# Helical recognition of a MerR-family regulator

A surface that mixes aromatic rings with charged side chains sets a binder two tasks: it must cover nonpolar groups while leaving nearby charges either paired or wet. Such a site occurred on the target studied here, a bacterial DNA-binding transcriptional regulator of the MerR family. All structures and substitution effects were inferred by computation rather than measured.

Target sequence: MELTVGKLGAKYNLSRSTLLYYDKIGLLKPSFHIQGEYRHYTAADEQRLIKICHYRKAGIQLKEIKVLLDSPETSFTAILNKRFGELNDEIQKLYQQQRIIAGLLKNCGKLNESGVMTKELWTSLLETSGFTDKDMYEWHVAFERTAPDKHQLFLEYLQIPDDEIAVIRGWATGPVSSSNQ

Starting 70-residue minibinder: SRVLEIGFESAREIMQLLAAGSLEEADRIAGEGLDELYRMRAASTDEDEQTMIEGSIIQIEVLHEKKRSQ

Predicted complex (target, then binder):
């Protein structure tokens, strides 16, 4: 049973211009086309379109789909392995984005309109990054020993009260093994 | 801010790679994050930005050094 371009497009939810473009680039040519008459697609043409649609759903580019369909014996593994690797990389990027959003949602009520950092937001972001309480303590000790003036300024930036700042900065000067508060 | 994003993103990636046993890749991510922060420190004239850059550098160094020794 033959289909016109309009009926084929309606069946597979493709625009007329998409199907005409597939003909133009040689991806899907109608089996019968008389000058000045409608394009006619056979059942075999429809099966090729079904394969085209499946590869498109996998995000494979049209030029690669043509190679897959025309030369499957020499192209199949290379093209599909390439696409699988691209998808794997994208999944890792999306996973990282998701974890960032999850961390921000834990603290969405503490972020003001100007984006001012607070102690609570900073601590939550560190926890989301994998910092333990011990890691945070060591970070403060390292910061104080490396750049004490900037450590003071950072703690002020987080709006930490002066008495608490003094305690945090004191962690770097005491013996850690027996008497640290 | 962009400085804090670099610090937290690098830290998260380093943690994941170390947990997976990918030490060489964790070293690469740490190096890339530090290299960008060093460039930003060298170009920065804003004391608040310089302070955040220093904090983010130390964040990567503490996390990477401690986890690498596992």

In the starting complex, the binder's first helix lay against target W122, L125 and L126. Its third helix ran from target Y157 and F154, past F143 and W139, to the acidic D135 and E138. Each design was compared with its parent sequence, the best available at that point.

## The flanks of the interface

The first design combined E9V, E47D and E54Q, and was predicted to bind about as strongly as the parent sequence. Binder V9 grazed target I100, the shortened D47 lost target L153, and Q54 kept the glutamate's packing against target F143, A147 and K150. Binder Q50 gained a hydrogen bond to target K150. Small gains and losses may have cancelled, and the parent was retained.

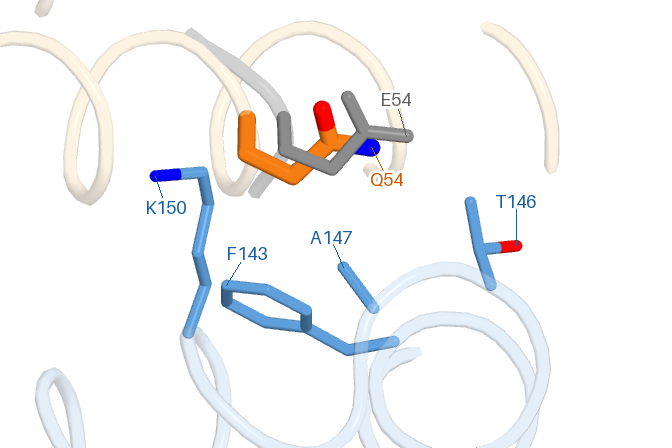
E54Q is shown with the old side chain gray, the new one orange, and target F143, T146, A147 and K150 blue. Dashes in these pictures mark polar contacts in a single prediction; the text counts only contacts that most of the models share.

Predicted binding by the L4I, D48R and E65R variant far surpassed that of the parent. Binder D48 had lacked a steady partner, whereas R48 lay against target Y157, which binder T51 now also reached. Binder position 4 exchanged packing on target W122 for light contact with M117 and W122, and the previously unengaged position 65 brought a positive charge near target R145. Better coverage of the tyrosine was a plausible explanation, although no substitution was tested alone. All three were carried forward.

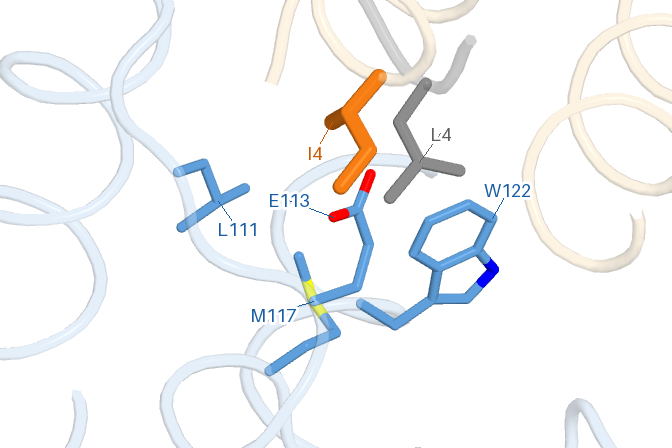
L4I is shown beside target L111, E113, M117 and W122.

For L63W, computed binding was essentially steady. Tryptophan rested on target F131 as leucine had, and binder E54 picked up target A147. The larger ring apparently offered no net advantage, so leucine stayed.

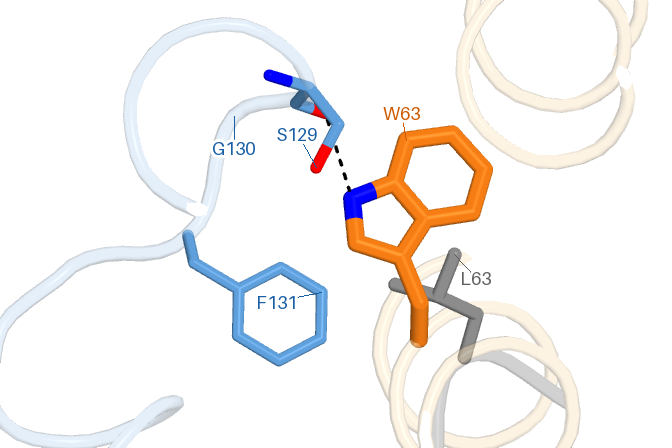
L63W is shown with target S129, G130 and F131.

## The third helix and the aromatic face

The sequence containing M52R was predicted to bind far more loosely and was set aside. Binder M52 had lain against target F154 and Y157, but the variant could not be placed reliably, leaving its contacts unknown. A charged group was probably a poor replacement for flexible, nonpolar methionine among these rings.

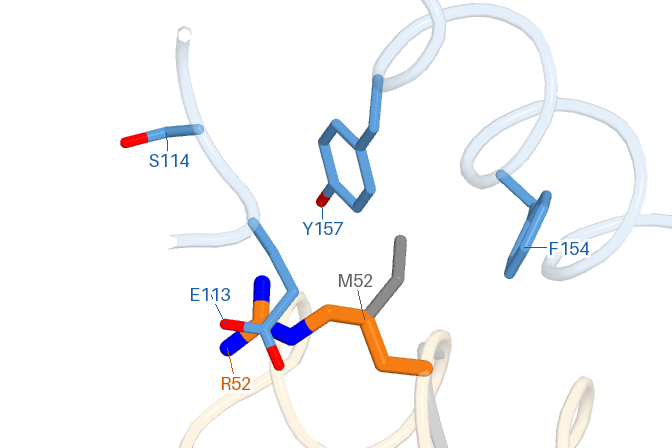
M52R is laid onto the parent's pose near target E113, S114, F154 and Y157.

With A11L, E54V and I58F together, modelled binding deteriorated sharply. Binder L11 made fuller contact with target S129 and F131 than alanine had, and V54 kept target F143 and K150. Binder I58 had fitted against target W139, A142 and F143, whereas F58 met F143 and T146 in a shifted pose. The rigid ring may have fitted poorly, though its effect could not be separated from the others. None was kept.

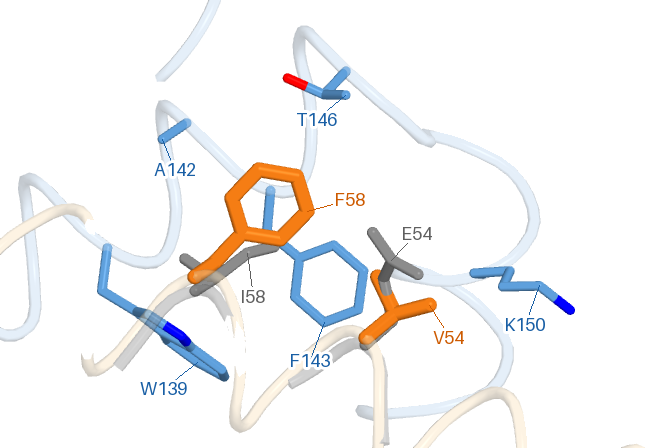
I58F and E54V are shown with target W139, A142, F143, T146 and K150, the parent laid onto the new pose.

With A11K, R48K and I58A in place, the binder fell far short of its parent in predicted binding. No dependable pose emerged. In the parent, these positions had respectively brushed target S129 and F131, lain on Y157, and covered W139, A142 and F143. Loss of nonpolar bulk at binder position 58 could have been costly, as could either lysine. The parent stood.

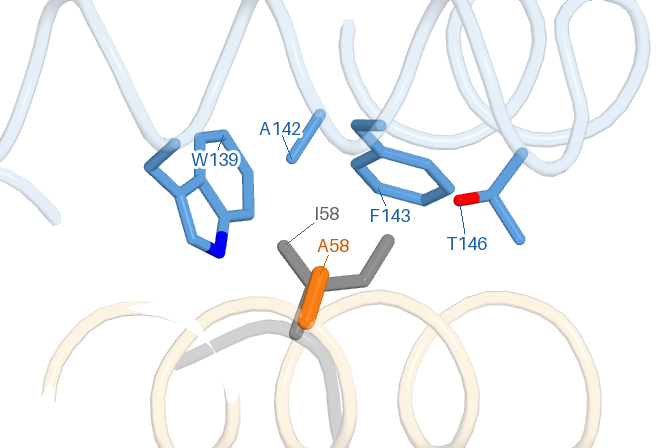
I58A is laid onto the parent's pose beside target W139, A142, F143 and T146.

V62A was evaluated alone, and this binder was expected to bind far more weakly. Binder V62 had packed against target E138 and W139, while the variant's placement was uncertain. Alanine lacks valine's two branching methyl groups, suggesting that close packing beside the target tryptophan mattered. Valine was retained.

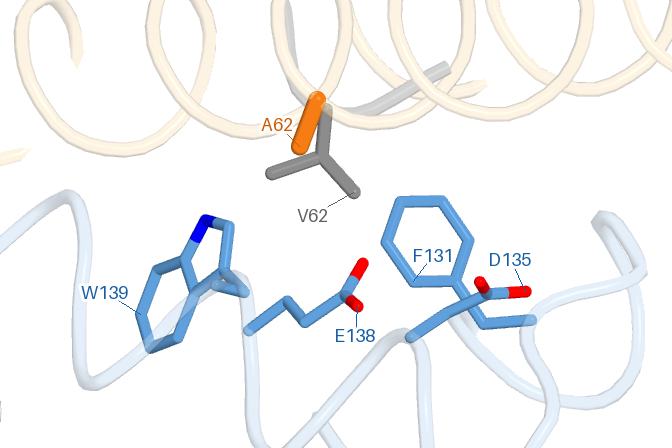
V62A is laid onto the parent's pose with target F131, D135, E138 and W139.

Computed binding by the M52F, I58A and Q59E variant trailed the parent's by a wide margin, and its geometry was unresolved. The substitutions stiffened the side chain facing target F154 and Y157, shortened the one facing A142 and F143, and charged the one facing L126, F131 and W139. Any could have contributed, and none was adopted.

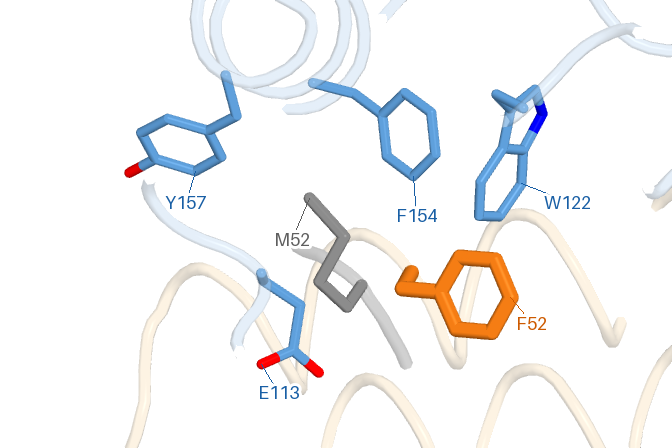
M52F is laid onto the parent's pose among target E113, W122, F154 and Y157.

For S1T, T51I and E54D, predicted binding was much lower. Binder position 1 still had no steady partner. Binder I51 kept target L153, F154 and Y157 but lost K150, while D54 traded packing on target F143 and K150 for a salt bridge to that lysine. Binder R41 also approached the lysine's like charge, and binder E47 lost target L153. The new ion pair apparently could not offset these changes, and the parent remained.

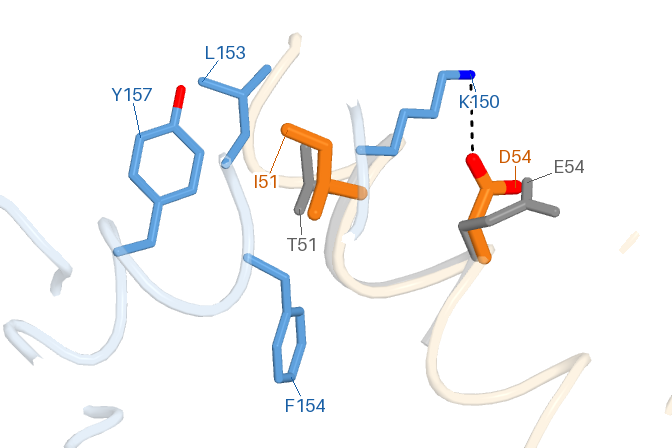
T51I and E54D are shown with target K150, L153, F154 and Y157, the parent laid onto the new pose.

## Around the target's F131 loop

The sequence containing L63A was predicted to bind more tightly and became the parent. Alanine only skimmed target F131, where leucine had packed, but binder V62 now met that ring. Binder R12 also gained target S129, and binder E54 gained target A147. The small side chain may have let its neighbours settle against the target, although the earlier tolerance of tryptophan argued against a simple penalty for size.

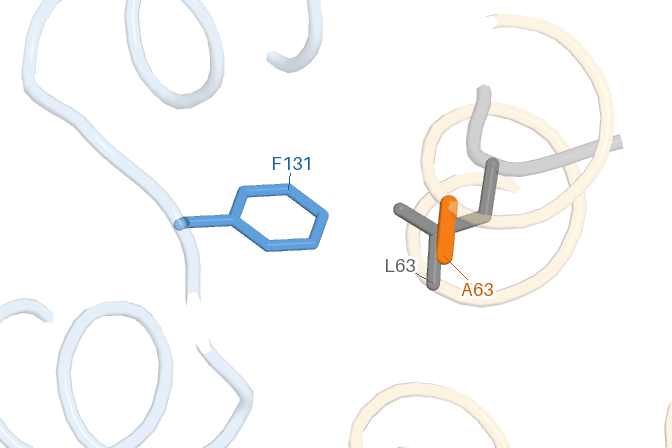
L63A is shown beside target F131, the parent laid onto the new pose.

With A11L alone, modelled binding held roughly steady. Leucine turned a glancing contact with target S129 and F131 into fuller packing without evident benefit, and was not kept. Its tolerance here suggested that the earlier loss with A11L, E54V and I58F arose mainly from one or both of the other substitutions.

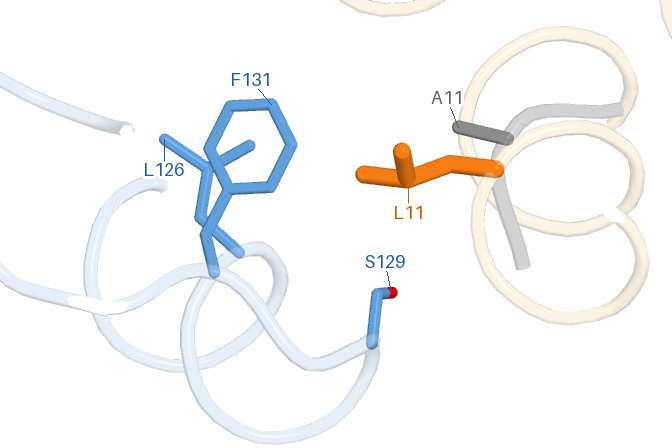
A11L is shown with target L126, S129 and F131.

## The middle and start of the third helix

With I58M in place, the binder underperformed its parent in predicted binding. Methionine touched the same target residues as isoleucine: W139, A142, F143 and T146. Binder F8 gained a backbone hydrogen bond to target S129, while binder E54 lost target A147. These contacts did not clearly explain the decline, though branched, less flexible isoleucine may have fitted better. It was retained.

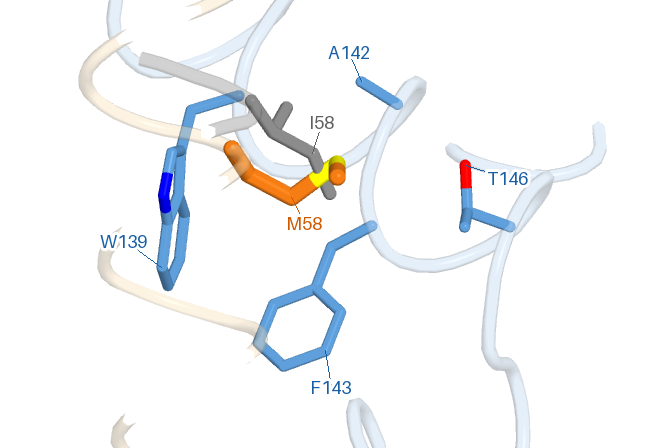
I58M is shown against target W139, A142, F143 and T146.

R48L was evaluated next and was expected to bind about as strongly as the parent. Leucine preserved arginine's packing on target Y157, suggesting that a positive charge was unnecessary there. Binder T51 lost that tyrosine, binder M52 gained target W122, and the backbone of binder F8 bonded to target S129. Arginine stayed.

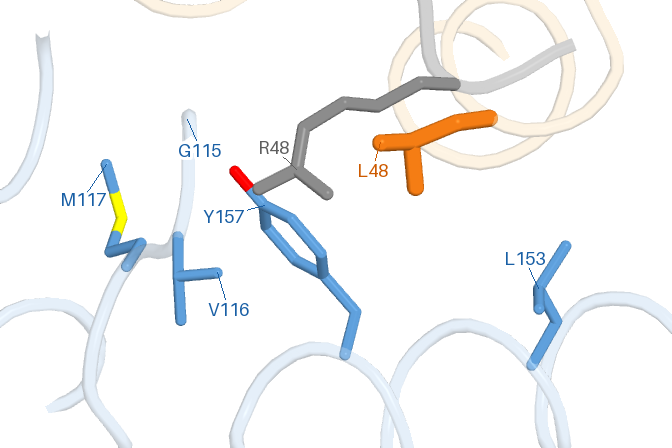
R48L is shown with target G115, V116, M117, L153 and Y157.

## The first helix near target S129

Predicted binding by the F8V variant surpassed that of the parent, and the substitution was carried forward. Phenylalanine had rested on target T128 and S129, whereas valine packed against L125 and T128 and made a backbone hydrogen bond to S129. A compact side chain may have suited this approach of the helices. The hydrogen bond alone was an unlikely explanation, since it had also appeared in designs that brought no gain.

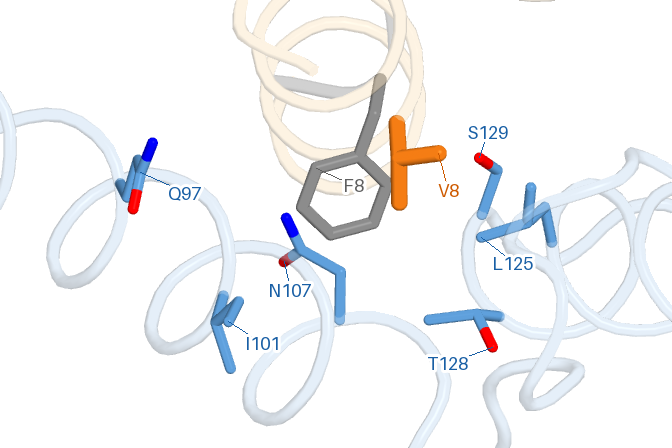
F8V is shown with target residues including L125, T128 and S129.

For V8P, computed binding was lower, and valine was kept. Proline retained target L125 but lost T128 and the hydrogen bond to S129. Its ring restricts the backbone and leaves no amide hydrogen, which may have disturbed the first helix.

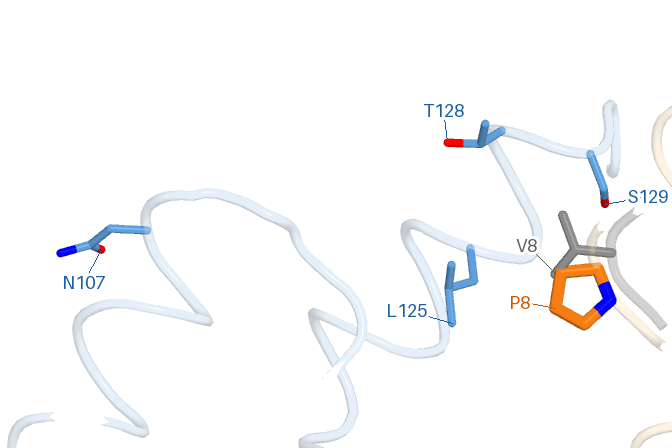
V8P is shown beside target N107, L125, T128 and S129.

## The assembled interface

The best design overall carried L4I, F8V, D48R, L63A and E65R. Its predicted binding far exceeded that of the start, and its interface was modelled with confidence.

Final sequence: SRVIEIGVESAREIMQLLAAGSLEEADRIAGEGLDELYRMRAASTDEREQTMIEGSIIQIEVAHRKKRSQ

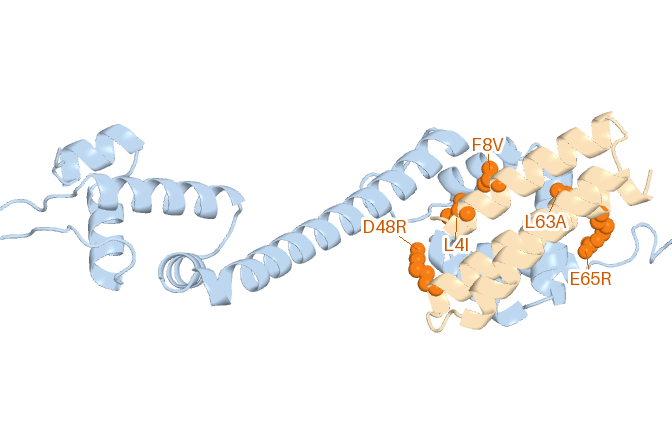
The final complex is shown with the target pale blue, the binder pale orange, and side chains differing from the start as orange spheres.

The predictions favored a closely fitted third helix along the target's aromatic face: flexible, nonpolar M52 against target F154, branched I58 against target W139, A142, F143 and T146, and V62 against target F131, E138 and W139. Binder T51, E54 and Q59 supplied packing from polar side chains, G55 a backbone hydrogen bond to target W139, and K66 a salt bridge to target D135, although their individual contributions were not isolated.

Around this core, the predictions favored compact valine at binder position 8 and alanine at 63, with either arginine or leucine at 48 covering target Y157. They disfavored arginine at binder position 52, shortening V62, proline at 8 and methionine at 58, and every combination that replaced I58 also fared poorly. Added bulk at binder positions 11 and 63 brought no predicted gain.